Side-chain replacements in a minibinder against TsaE

The target was the tRNA threonylcarbamoyladenosine biosynthesis protein TsaE from Bacteroidota.

Target sequence: MKIIPIASLRDIDQAAESFLEAMGEARVIAFSGEMGAGKTTFIQAICRKMGVTAEVNSPTFSLVNQYFTPEGHSIFHFDLYRIEDPAELFDMGYEEYFFSGEYCFIEWPEKASHLIPDEALRVEIVVAENESREIQFQPTVSTKN

Starting binder sequence: MVRRVEVEVEGKNLILVLRREGDKIFFRAKYEKVFIVIRMDKDGVVDINPSDPSAVSDDFIRELIERAKEAAAQ

The predicted pose of the binder on its target:
């Protein structure tokens, strides 16, 4: 279990940098947390540290937004909060995103839990009593062959 | 390798998303409002996880497994 604290919003960029280092080779990241925990805000900070200059917002009309790093890598940002039926994700061809080798940042993964890959890095953003946040996850370990 | 395969189970057409990762094979199928995940390795079926077990029969699952095995052999 890895825990990255975020004492206040001014600490979020340092937390995003620490997270990027800790996630290693993970590409599909499933972000869980209660409404208002800061999932979108943390994803914005991650994208900022990756060099994304475009505006990063949770998708409102579609299920996914796409951003680009300066190196030309894609970041697919999913927000599954509003889906009524996980079939929406299935029918759009989710596997072309999740298994592309590109970054996928997924908000509300529990809305389509059966479609989230086993190897996805599962991250929880926890709100503490003093309104600070903790980023909690199991770091990716080397897979033994 | 990832691909979509259409199969017929109990007279119904389903789409399987097949993913092969070394010795592991994953299938995800949609049937009405139920999603079924089948995990296989070189020794056979490891796990079968329907999102709503009460919405699918044992016979349906058994036939789906057979179609999944056939798709994996291609």

Every structure and outcome below was computed, and none was measured in a laboratory.

The starting binder served as the first template, the design against which a variant was judged. The replacement V2A shortened a valine in its first strand that rested against the target's E95 and F99. With V2A in place, the target was predicted to be engaged less well than by the template. The variant could not be placed reliably on the target, and the likely cost was lost nonpolar contact.

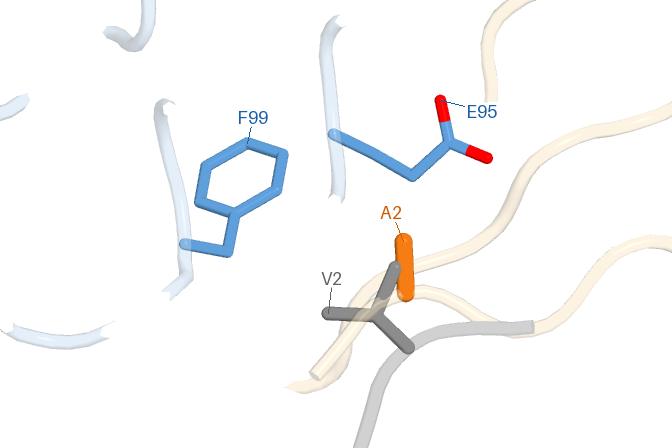
V2A overlaid on the template's pose near target E95 and F99, with the old side chain gray, the new one orange and target residues blue. Each close-up shows one of several predicted models, with close polar atoms joined by dashes; the text goes by what most predictions agree on, which may be fewer bonds.

F35N replaced a fourth-strand phenylalanine that lay against target P86, A87, F90, H114 and L115. This variant's predicted affinity was lower than the template's. No dependable binding arrangement emerged, probably because a small polar amide is a poor substitute for a ring on this largely hydrophobic patch.

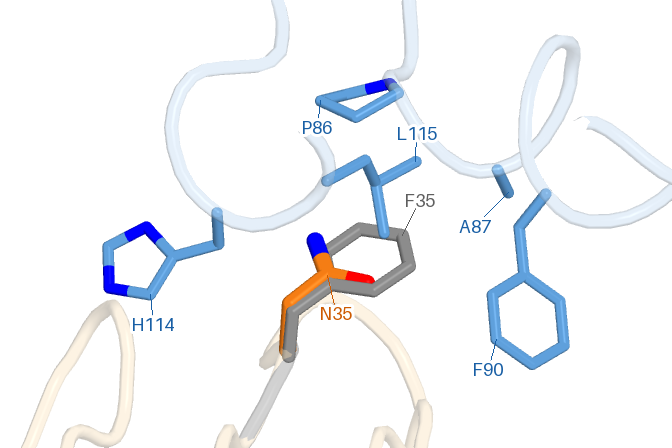
F35N overlaid on the template's pose near target P86, A87, F90, H114 and L115.

R28E and F35I came together. The third-strand arginine had touched target Y94 and L115 and hydrogen-bonded to the backbone of H114 and I116, while binder F35 covered the hydrophobic patch. Taken as a pair, the replacements were predicted to disfavor binding. The binder's position became uncertain, and either the charge reversal or the missing ring could have been responsible.

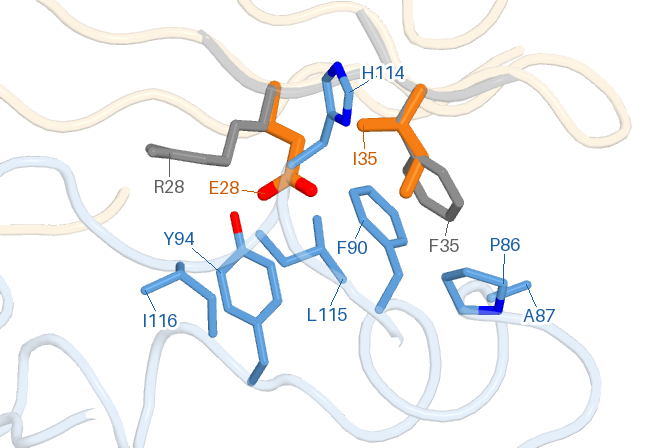
R28E and F35I overlaid on the template's pose near target F90, Y94, H114, L115 and I116.

R4N and K30F replaced two basic residues. In the first strand, R4 had formed a salt bridge with target E95 and a hydrogen bond to the backbone of F90. In the third, K30 had touched target A87 and F90 and paired with D91. With both replacements in place, modelled engagement was poorer than the template's. No trustworthy pose resulted. Leaving the target's acids without partners was a plausible cause, although neither replacement was isolated.

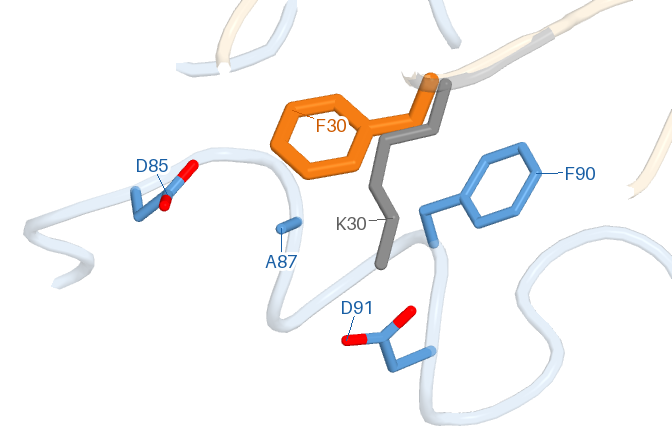
K30F overlaid on the template's pose near target D85, A87, F90 and D91.

F26V shrank a third-strand residue that only grazed target D118. The variant's computed affinity was higher than the template's, and it became the new template. Valine also just brushed D118, but binder E21 gained contact with target F99 and a hydrogen bond to the backbone of D118, despite approaching that residue's negative charge. Binder R28 lost contact with target Y94. Removing the ring may have let its neighbors settle differently.

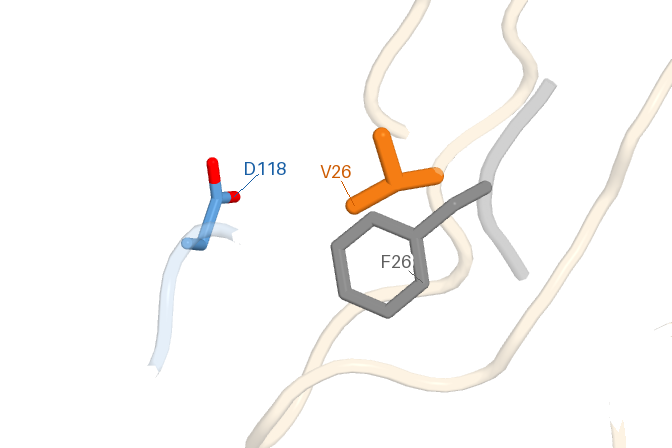
F26V beside target D118.

N49D made an acid of a fifth-strand amide that scarcely reached target H114. Taken on its own, N49D appeared to favor binding in the prediction, and it joined F26V in the template. The aspartate formed a hydrogen bond to H114, probably because a carboxylate is a stronger acceptor than an amide of similar size.

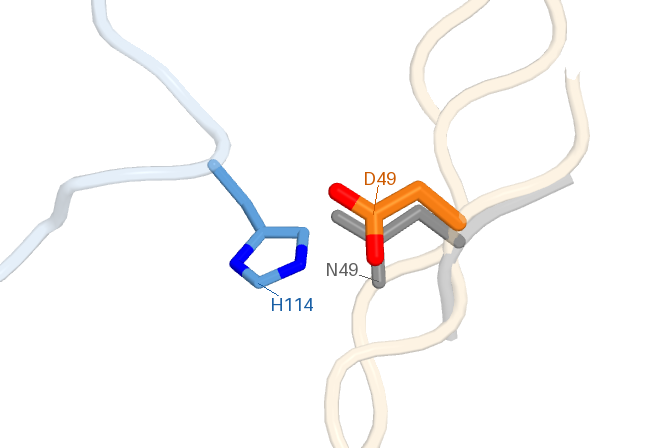
N49D beside target H114.

V2D and V17L altered the valine lying on target E95 and F99 and a second-strand valine lying on target F90, Y94 and E95. With these in place, the target was predicted to be engaged worse than by the template. Leucine kept the same partners, whereas aspartate made no lasting contact. Repulsion between binder D2 and target E95 was a reasonable explanation, but an effect of the larger leucine could not be excluded.

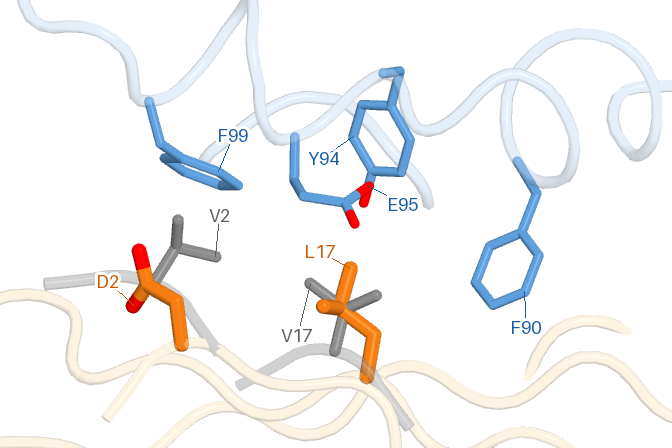
V17L and V2D with target F90, Y94, E95 and F99.

I15K was combined with R28T. The second-strand isoleucine had touched target F90. In this template, the arginine touched target L115, hydrogen-bonded to the backbone of H114 and I116, and paired with D118. The variant's predicted affinity was far higher, and both replacements were carried forward. Lysine still lay against F90, while threonine only skimmed the target. Binder R4 gained packing against target F90, and binder E21 a hydrogen bond to the backbone of target E119. Binder R19 lost its salt bridge to E119, and binder F35 its contact with target H114. A smaller residue at 28 may have allowed a closer fit, and lysine may have suited the acidic surroundings, but their effects could not be separated.

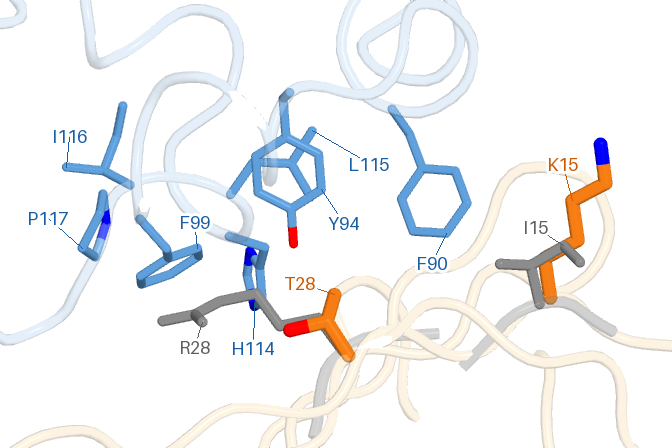
R28T and I15K with target F90, Y94, H114, L115 and I116.

F35V removed the ring that now covered target P86, A87, F90 and L115. By itself, it was computed to disfavor binding. Valine reached only P86 and L115, and binder R4 also lost its hold on F90. New salt bridges formed elsewhere, but apparently did not compensate. Hydrophobic character alone seemed insufficient without the ring's reach.

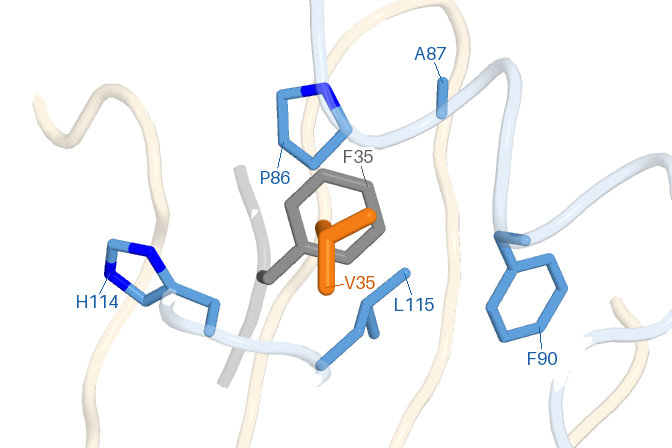
F35V with target P86, A87, F90, H114 and L115.

R39A truncated a fourth-strand arginine that formed a salt bridge with target D118. With R39A in place, predicted engagement was far worse than the template's. Alanine had no stable partner, and binder E21 lost its contact with target P117 and its hydrogen bond to E119. The salt bridge probably anchored the binder to this acidic loop.

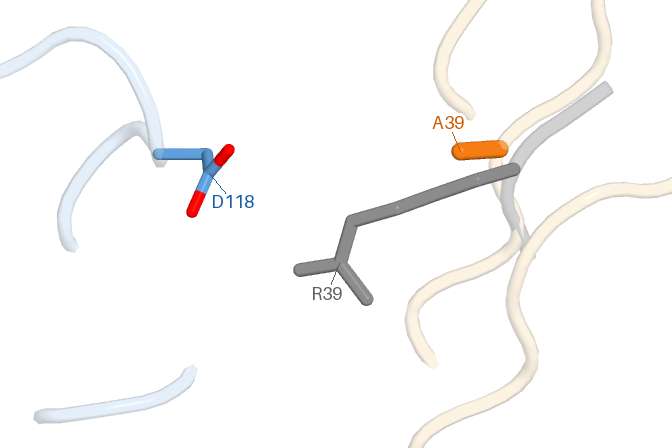
R39A beside target D118.

K30T replaced the lysine that lay on target F90 and paired with D91. The variant's modelled affinity was far lower than the template's. Threonine still touched F90, but the salt bridge was gone, and binder K15 and E21 lost some packing. Lysine likely suited the site because it supplied both a nonpolar stem and a charged tip.

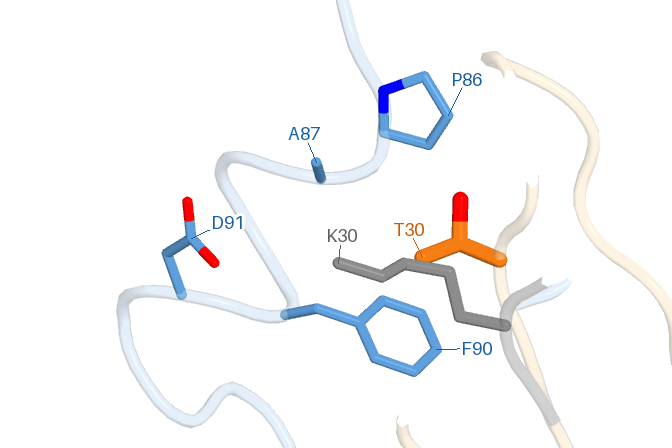
K30T with target P86, A87, F90 and D91.

K33Y changed a binder loop residue in marginal contact with target D85. Taken alone, it appeared binding-neutral in the prediction, and the template was kept. Tyrosine found no consistent contact, suggesting that this position contributed little to the interface.

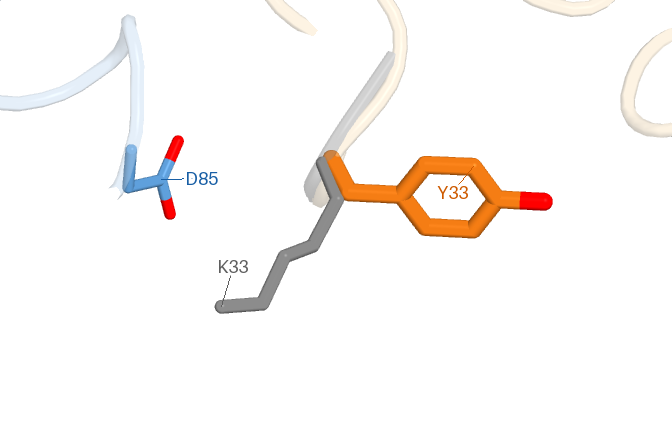
K33Y beside target D85.

T28F put a ring where threonine had lightly brushed target F90, Y94, H114 and L115. With T28F in place, the target was predicted to be engaged far less well. Phenylalanine packed against target F99 and L115, but binder E21 lost its contacts with F99 and P117 and its hydrogen bond to D118. The added bulk may have disturbed the fit along the target loop.

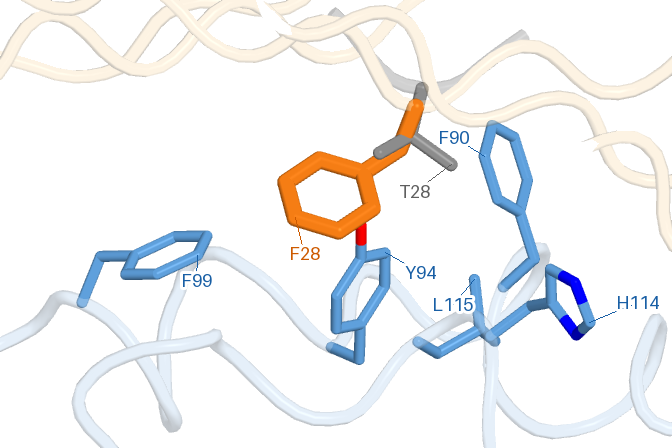
T28F with target F90, Y94, F99, H114 and L115.

V17I was paired with K30T, changing the valine on target F90 and E95 and the lysine on target F90 and D91. The variant's computed affinity was far below the template's. Both new residues kept their packing partners, but the salt bridge to D91 disappeared. Since K30T alone had fared similarly, it was probably enough to explain the result.

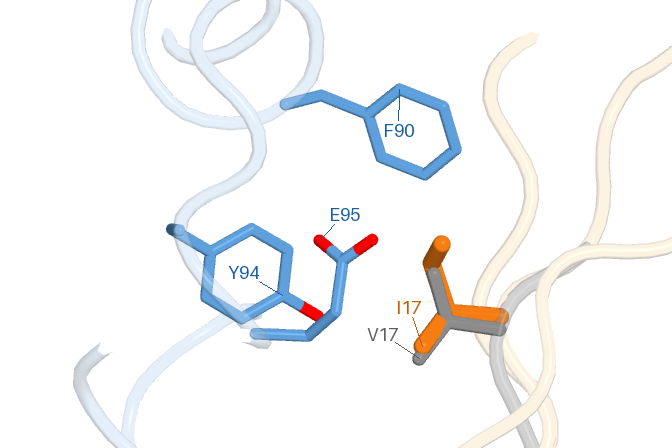
V17I with target F90, Y94 and E95.

E21D was paired with K30V. The second-strand glutamate had lain against target F99 and P117 through E119, hydrogen-bonding to that loop's backbone, while the lysine paired with target D91. Together, the replacements were predicted to disfavor binding. The shorter aspartate made no persistent contact, and valine kept only target F90. Binder K15 took over the salt bridge to D91 and binder R19 paired with E119, which may have softened the loss.

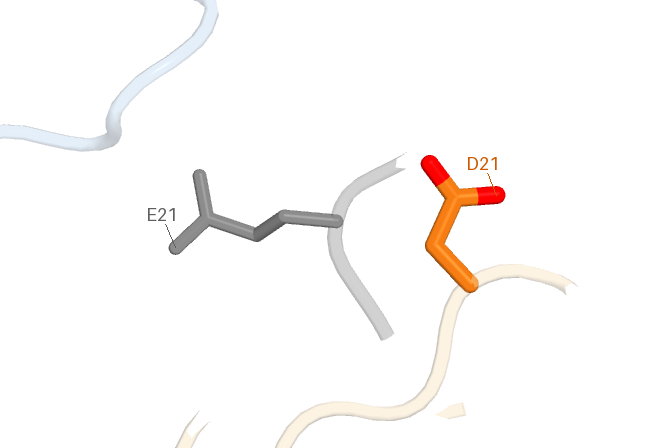
E21D with the template overlaid on the variant's pose and no target residue near enough to draw.

F35Q substituted a polar side chain for the ring on target P86, A87, F90 and L115. With F35Q in place, modelled engagement was far worse than the template's. The variant had no reliable pose. Like asparagine, glutamine was presumably a poor match for this nonpolar surface.

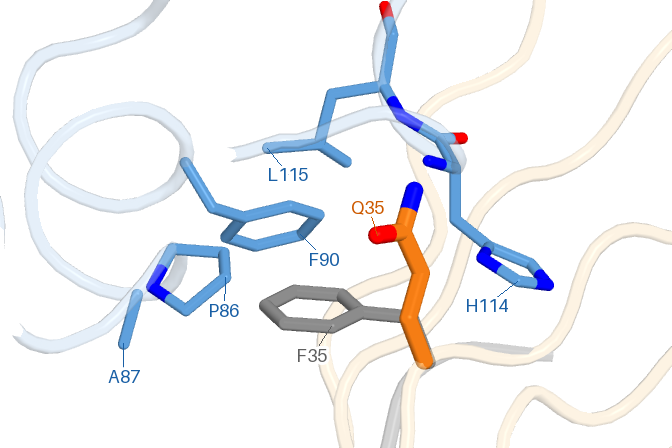
F35Q overlaid on the template's pose near target P86, A87, F90, H114 and L115.

The best design of the series carried I15K, F26V, R28T and N49D. It ranked far above the starting binder, and its interface was predicted with confidence.

Final binder sequence: MVRRVEVEVEGKNLKLVLRREGDKIVFTAKYEKVFIVIRMDKDGVVDIDPSDPSAVSDDFIRELIERAKEAAAQ

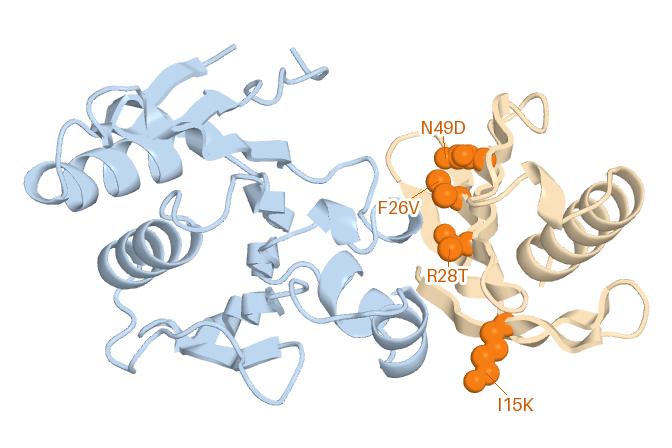
The final complex, with the target pale blue, the binder pale orange and the side chains that differ from the start as orange spheres.

Overall, the predictions favored a binder that covered the hydrophobic surface around target F90 and met the surrounding acids with long basic side chains. That meant phenylalanine at binder position 35, valines retained at 2 and 17, lysine at 30 for target D91, arginine at 39 for target D118 and, less certainly, arginine at 4 for target E95. Aspartate at 49 suited target H114, and glutamate at 21 had the length to reach the backbone of the target's acidic loop.

The predictions also preferred valine to phenylalanine at binder position 26, and favored threonine at 28 together with lysine at 15. They argued against a bulky ring at 28, smaller or polar residues at 35, trimming the valine at 2, and removing the positive charge at 30 or 39.